# Recognition of RecO by a designed nanobody

The target is the bacterial DNA repair protein RecO: MQKSFGYVLNRRPFRDTSLLLDIFTEDYGRICCVARPAKKRGKIVKGNTEPFRYLHLQWIGKGDVQTLVEADERGRHEIPPSELMMGLYLNELLLLLTQQHMPQNELFSAYKYTLHKLGDTQINRQILMRFEVYMLHIMGFPIDNIELSEEAIKQNVKYSFSSAEGITEIDMNYPVSSDIPIIHAQLLHQIKDMQSMDVKYWAELRPFLDKVISSLSPRVINTRKLLKL

The starting nanobody is: QWQLVESGGGLVQAGGSLRLSCTASGFTVSTFLMGWYRQTAGNEREWVAFIYIWDDTFYADSVKGRFTISRDNAKNTVYLQMNSLKPEDTAVYYCAAKGYLGGKRRNYWGQGTPVTVSS

The two are predicted to dock like this:
Amino acid sequence: MQKSFGYVLNRRPFRDTSLLLDIFTEDYGRICCVARPAKKRGKIVKGNTEPFRYLHLQWIGKGDVQTLVEADERGRHEIPPSELMMGLYLNELLLLLTQQHMPQNELFSAYKYTLHKLGDTQINRQILMRFEVYMLHIMGFPIDNIELSEEAIKQNVKYSFSSAEGITEIDMNYPVSSDIPIIHAQLLHQIKDMQSMDVKYWAELRPFLDKVISSLSPRVINTRKLLKL
Amino acid sequence: QWQLVESGGGLVQAGGSLRLSCTASGFTVSTFLMGWYRQTAGNEREWVAFIYIWDDTFYADSVKGRFTISRDNAKNTVYLQMNSLKPEDTAVYYCAAKGYLGGKRRNYWGQGTPVTVSS
Repeated sequence: MQKSFGYVLNRRPFRDTSLLLDIFTEDYGRICCVARPAKKRGKIVKGNTEPFRYLHLQWIGKGDVQTLVEADERGRHEIPPSELMMGLYLNELLLLLTQQHMPQNELFSAYKYTLHKLGDTQINRQILMRFEVYMLHIMGFPIDNIELSEEAIKQNVKYSFSSAEGITEIDMNYPVSSDIPIIHAQLLHQIKDMQSMDVKYWAELRPFLDKVISSLSPRVINTRKLLKL
Repeated sequence: QWQLVESGGGLVQAGGSLRLSCTASGFTVSTFLMGWYRQTAGNEREWVAFIYIWDDTFYADSVKGRFTISRDNAKNTVYLQMNSLKPEDTAVYYCAAKGYLGGKRRNYWGQGTPVTVSS
């Protein structure tokens, strides 16, 4: 019997009366469970299988798909309907970019914090991009601490990103595919203090983050099509 | 060669305070995700807190409001100020650093400093 706090990231029908749940747990990483929300059997209320509820979970089994025994709501995030797509985007990022059964407490805390902040319309776009930068750092692809010379900043030197080499200065004589994420030194410098970042750099940062995340994701990120940042 | 050295642990009465220190060498704490974990006998390590590059701080629910993580970049040191200590806080406390150094992802751990909170 395993126990942890967690959030349902995704749910889908499974067989006649069951659900398959992808769950991000504090202590066991991302897990996959079958849930049978039958009233007579269950400590699992159907509403508790929805996203954005802070749950105390109990489950049993081994392997890739396990059995949910209990899901007790301990809190929920008051996310306005206008911000639900941002929350679903966060969930899709976790689904695509985390390994199953790999604990990442720091990412869990950052996700919980970000969900809490999704309701402040004055800062929502910044908080979502801040989460993406946190996630990249936690995953081993930091973009927020790149060493830059004063000359590179003055010249606004170009850099590329790849999972193999990270952030690397572009040799202007070497051809670069349009799919390769490109970022300039002045933006890299601004990311070091995103609270002070001039709003013009947000428009440059968004497409760079999209390309980096797409290059790391095994599949297309569907919620991005519906999300306006 | 890298090193993380924890200090400041010890025995304290419930309701008391301790300040843990973690001094790094071989890398800069301001460029790493720095955190504290704790472990009791027979259990997995439990995350306690971390401090991010932008000085954002995050806490496990069990310590929020009682513990404060901070960083002194000049001393290359991270602190955990622990107030209103409870017997449940008794554990070995580990400093950890996560980041990228020399083209590789690094997860560095200290040796730990024991904390005992008597009832």

Residues are numbered sequentially along each chain, not by an antibody scheme. However plausible they look, all structures and binding effects here are computed rather than measured.

The site on RecO combines a helical face, bearing Glu106, Tyr113, Arg130, Tyr134 and His137, with a loop from Gly140 to Asn145 and a patch around Lys192. The nanobody's CDR2 lays Tyr52, Trp54 and Phe58 against the helices, while CDR1 and CDR3 reach the loop. Each mutant is compared with the reference, the best design so far.

## Phe50Asn and Ile53Tyr

Following Phe50Asn and Ile53Tyr, the nanobody is predicted to bind far more weakly. In the reference, these CDR2 residues rest against RecO's Glu106 and Asp144, respectively. The mutant cannot be placed reliably on the target, and neither edit can be blamed individually. Both are discarded.

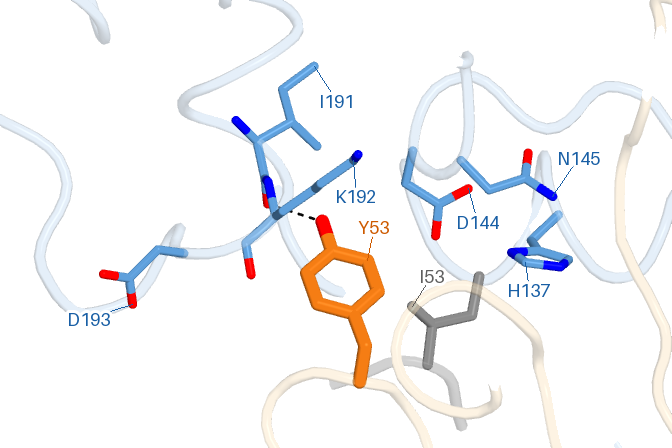
Ile53Tyr near RecO's Asp144 and Lys192, with the old side chain gray, the new one orange and target residues blue. The close-ups each come from a single predicted structure, whose polar contacts are dashed; a bond that most other predictions lack is treated as absent in the text.

## Ile53Arg

According to the prediction, the Ile53Arg mutant binds far worse than the reference. Arginine looks a natural partner for the target's Asp144, which isoleucine merely touches, but no dependable complex emerges to explain the loss. The starting design stands.

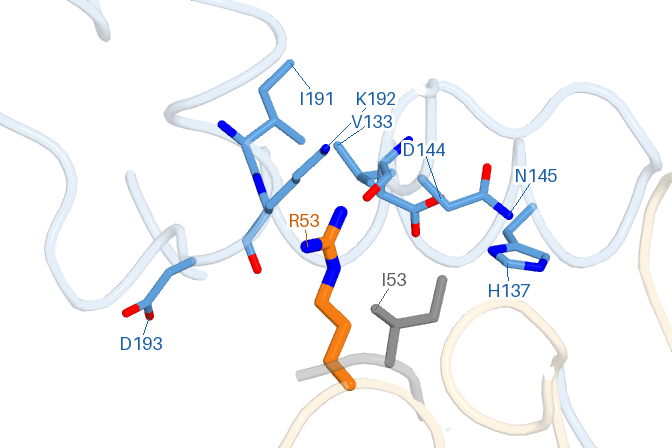
Ile53Arg in superposition, beside RecO's His137, Asp144 and Lys192.

## Thr31Val and Phe58Tyr

Against RecO, the form with Thr31Val and Phe58Tyr is expected to perform far worse. Thr31 in CDR1 hydrogen-bonds through its backbone to the target's Asn145, while Phe58 in CDR2 nestles among the target's Ser109, Ala110, Tyr113 and Tyr134. An added hydroxyl might crowd that niche, but the mutant's geometry is uncertain and either edit could be responsible. Neither is kept.

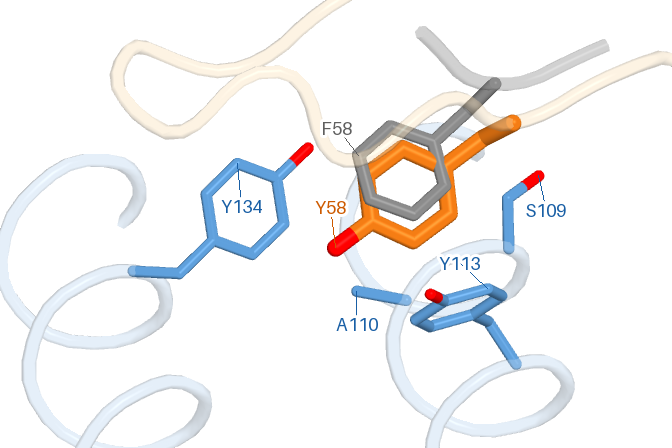
Phe58Tyr among RecO's Ser109, Ala110, Tyr113 and Tyr134.

## Arg105Tyr

With Arg105Tyr, the nanobody is predicted to bind more strongly. In CDR3, arginine touches only the target's Gly140, whereas tyrosine also covers Pro142. Aromatic rings sit well against proline, which may explain the gain. Elsewhere, the binder's Asp56 gains packing and a hydrogen bond with RecO's Tyr113. This mutant becomes the reference.

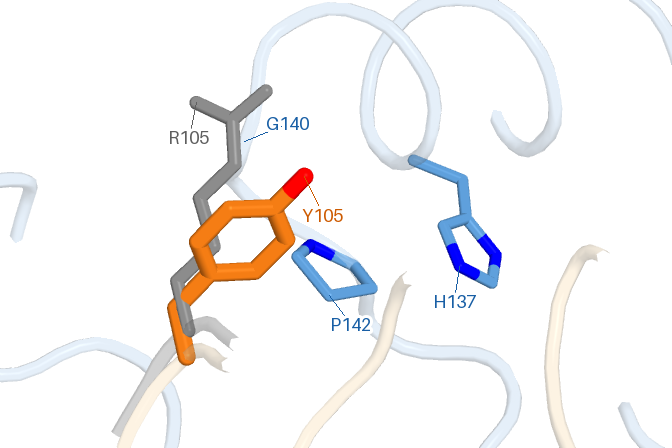
Arg105Tyr in superposition, beside RecO's His137, Gly140 and Pro142.

## Asp56Trp and Tyr105Arg

The mutant combining Asp56Trp and Tyr105Arg is computed to bind far worse than the reference. The first edit removes the CDR2 carboxylate that bonds to RecO's Tyr113 and Arg130, and the second withdraws the ring from the target's Pro142. No trustworthy arrangement is found to show what replaces these contacts, and the pair is dropped.

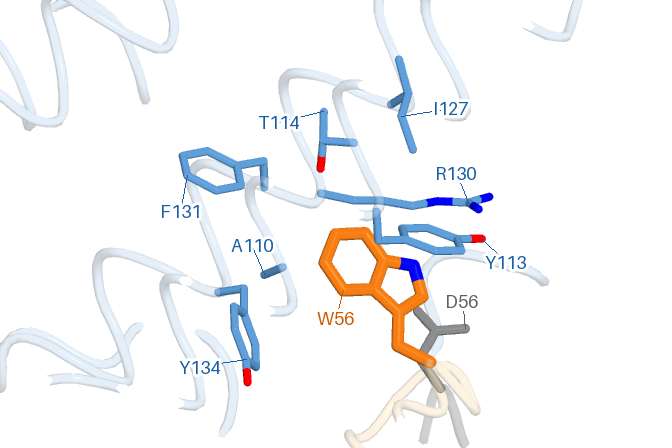
Asp56Trp near RecO's Tyr113, Arg130 and Tyr134.

## Leu33Trp

The Leu33Trp form performs worse than the reference in the prediction. Leu33 in CDR1 touches the target's His137. Tryptophan hydrogen-bonds to that histidine and also reaches RecO's Tyr134 and Ile138, so the contacts alone do not explain the decline. Leucine stays.

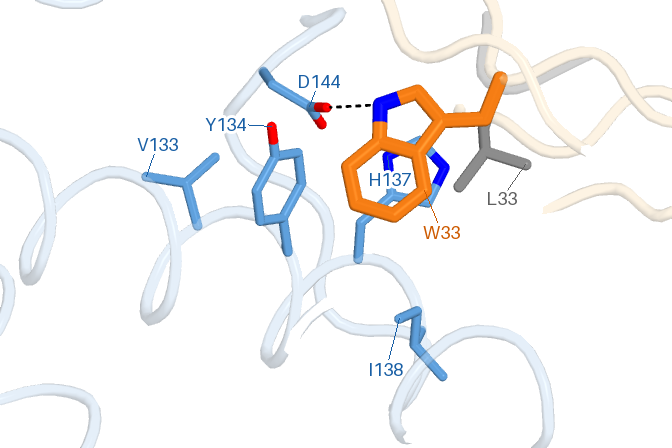
Leu33Trp beside RecO's Tyr134, His137 and Ile138.

## Tyr105Leu

Following Tyr105Leu, predicted binding is far weaker. The reference's tyrosine lies across RecO's Gly140 and Pro142, while the mutant's position is unresolved. Since both leucine and arginine fall short here, this loop seems to prefer a flat ring to a branched or flexible chain. Tyrosine is retained.

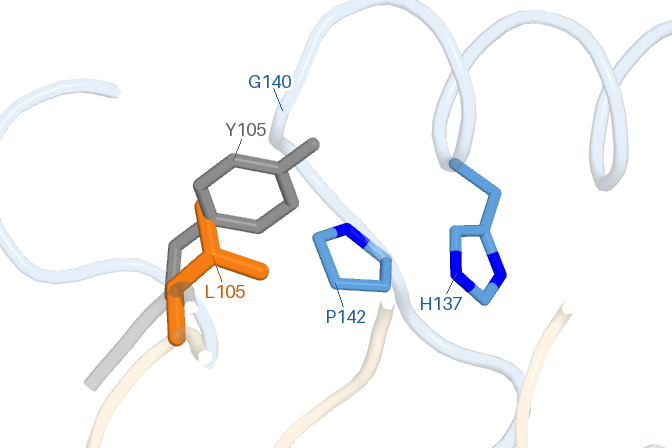
Tyr105Leu beside RecO's His137, Gly140 and Pro142.

## Leu33Trp and Ile53Arg

According to the prediction, the mutant with Leu33Trp and Ile53Arg binds about as well as the reference. Position 33 trades the target's His137 for Glu106 and Tyr134. Arg53 turns a simple contact with RecO's Asp144 into a salt bridge and a hydrogen bond to its backbone, and also touches the target's Lys192.

Since Leu33Trp alone is harmful, arginine appears to compensate in this setting, although contacts elsewhere shift too. The reference is unchanged.

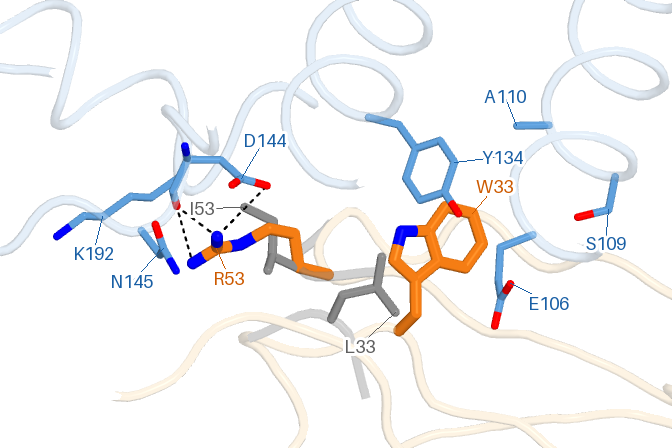
Ile53Arg and Leu33Trp with RecO's Glu106, Tyr134, Asp144 and Lys192.

## Trp54Ile and Lys98Ser

Against the target, the form carrying Trp54Ile and Lys98Ser is expected to fare far worse. Trp54 in CDR2 fits against RecO's Arg130, Val133 and Met194 and hydrogen-bonds to the backbone of Ile191 and Lys192, which isoleucine's side chain cannot do. Lys98 in CDR3 forms a salt bridge with the target's Glu106, for which serine lacks the charge. Either loss could matter, but no reliable complex is obtained. Both edits are rejected.

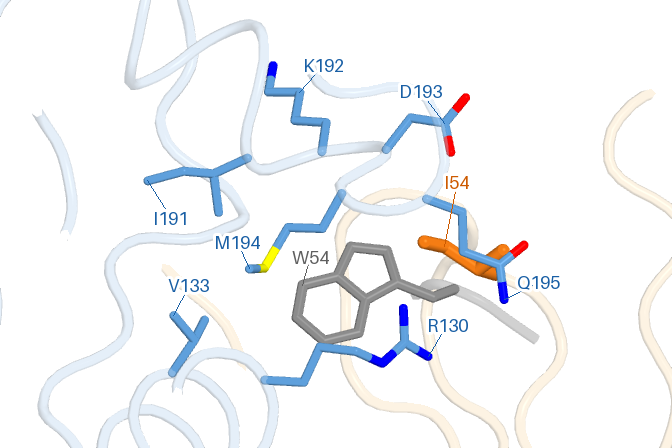
Trp54Ile in superposition, among RecO's Arg130, Val133, Ile191, Lys192 and Met194.

## Leu33Gln

After Leu33Gln, the nanobody is predicted to bind far more weakly. Leucine offers RecO's His137 a nonpolar surface, whereas glutamine's amide may be costly to withdraw from water. That remains a conjecture, because the mutant has no well-defined placement. The edit is set aside.

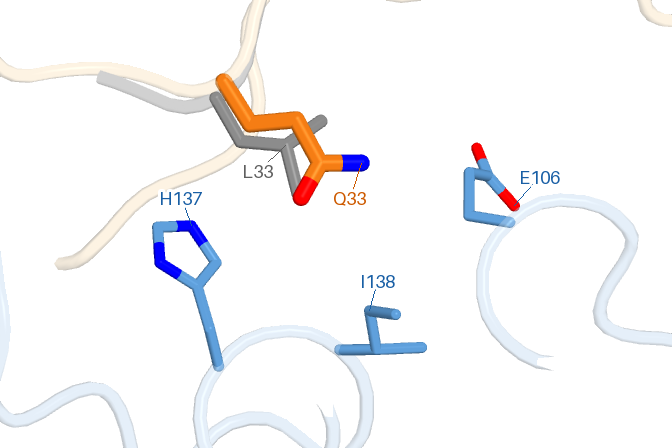
Leu33Gln near RecO's Glu106, His137 and Ile138.

## Ile53Arg and Asp56Trp

The mutant joining Ile53Arg and Asp56Trp is computed to bind far better than the reference. Where isoleucine only touches RecO's Asp144, Arg53 pairs with its charge and hydrogen-bonds to its backbone. Position 56 gives up a salt bridge to the target's Arg130 and a hydrogen bond to Tyr113, instead spreading an indole over both residues and Tyr134. Two tyrosines and the long arm of an arginine plausibly make a good bed for a large ring.

Nearby, the binder's Leu33 moves from RecO's His137 to Glu106, and its Tyr105 now meets that histidine. Neither edit can take sole credit. Each appears earlier in a poor mutant containing Arg105, suggesting that their value depends on the surrounding sequence. Both are carried forward in the new reference.

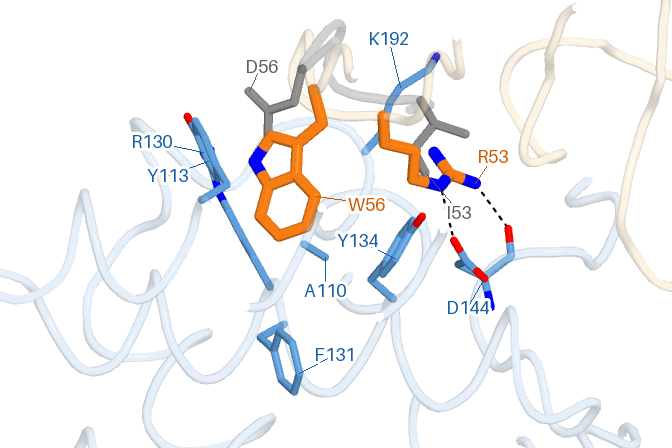
Asp56Trp and Ile53Arg with RecO's Tyr113, Arg130, Tyr134 and Asp144.

## Leu33Val and Tyr52Phe

The form with Leu33Val and Tyr52Phe performs far worse in the prediction. Position 33 exchanges the target's Glu106 for Tyr134. Phe52 still lies against RecO's Tyr134 and His137 but lacks the hydroxyl that bonds to Asp144, and the binder's Tyr105 loses touch with the target's Pro142. A looser hold on the loop may be the cause, though the two edits cannot be separated. Neither is adopted.

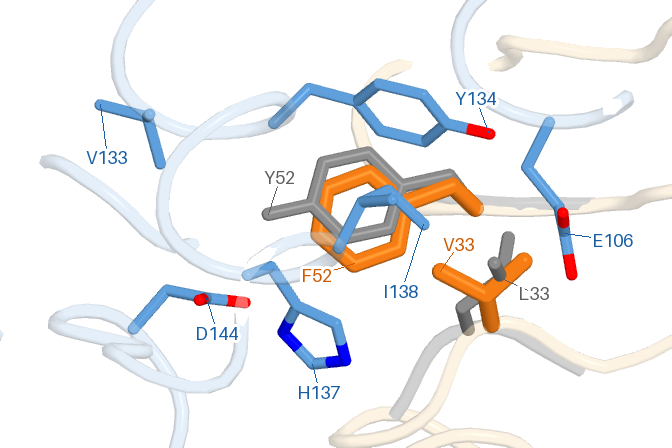
Tyr52Phe and Leu33Val with RecO's Glu106, Tyr134, His137 and Asp144.

## Phe32Ile and Leu33Met

Following Phe32Ile and Leu33Met, modelled binding is far weaker. In the reference, these CDR1 neighbours meet RecO's Asn145 and Glu106, respectively. Both replacements remain hydrophobic, so shape may matter, but there is no credible bound structure to confirm it. The reference holds.

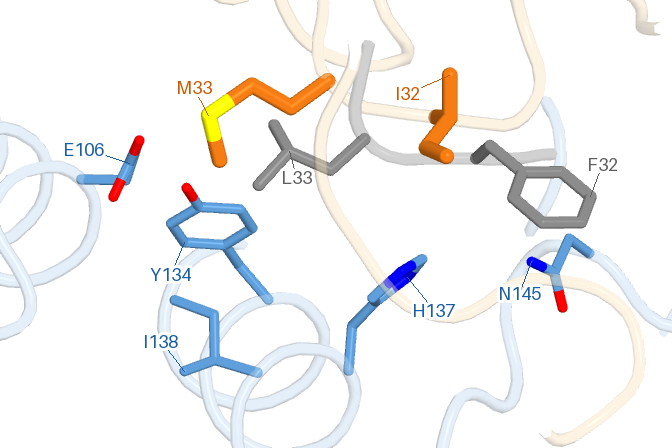
Leu33Met and Phe32Ile near RecO's Glu106, His137 and Asn145.

## Tyr52Phe and Trp54Tyr

According to the prediction, the mutant with Tyr52Phe and Trp54Tyr binds far worse than the reference. CDR2 loses both the hydroxyl directed at RecO's Asp144 and the indole that spans the target's Arg130, Val133, Asp193 and Met194. The new contacts cannot be assigned, but keeping both positions aromatic is evidently insufficient. The edits are discarded.

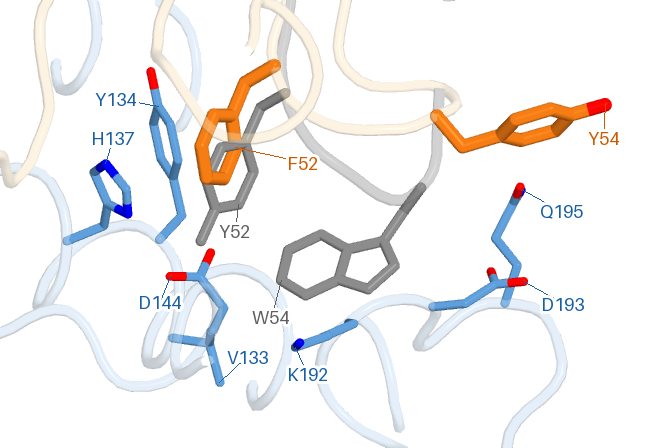
Trp54Tyr and Tyr52Phe near RecO's Val133, Tyr134, Asp144 and Lys192.

## What RecO asks of a binder

The best design carries Ile53Arg, Asp56Trp and Arg105Tyr and is predicted to bind far better than the start, with a confidently modelled interface.

Its sequence is: QWQLVESGGGLVQAGGSLRLSCTASGFTVSTFLMGWYRQTAGNEREWVAFIYRWDWTFYADSVKGRFTISRDNAKNTVYLQMNSLKPEDTAVYYCAAKGYLGGKYRNYWGQGTPVTVSS

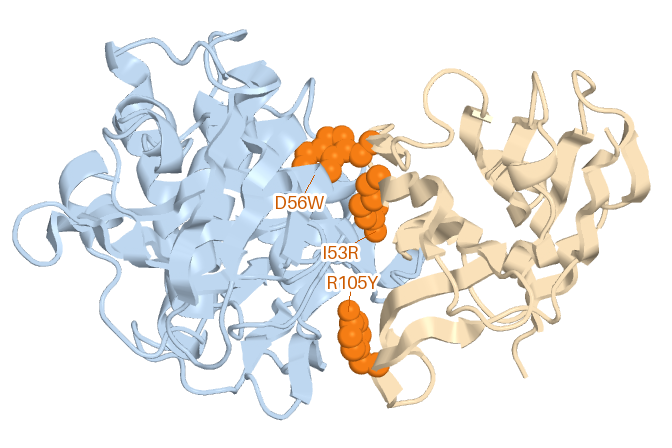
The whole final complex, with RecO pale blue, the nanobody pale orange and the side chains changed by Ile53Arg, Asp56Trp and Arg105Tyr as orange spheres.

The predictions favor an aromatic CDR2, with Tyr52, Trp54, Trp56 and Phe58 covering the helical face around RecO's Tyr113, Arg130 and Tyr134. Polar links accompany this packing: the binder's Tyr52 and Arg53 engage the target's Asp144, its Trp54 bonds to the target backbone, and its Lys98 pairs with the target's Glu106. In CDR3, tyrosine at 105 suits RecO's Gly140 and Pro142. Arg53 and Trp56 are best taken together, alongside that tyrosine.

The predictions disfavor leucine or arginine at binder position 105, and replacing the medium-sized, nonpolar Leu33 with glutamine or tryptophan. They also caution against disturbing the binder's Phe50, Tyr52, Trp54, Phe58 and Lys98, or its Thr31 and Phe32, although that evidence comes only from paired edits.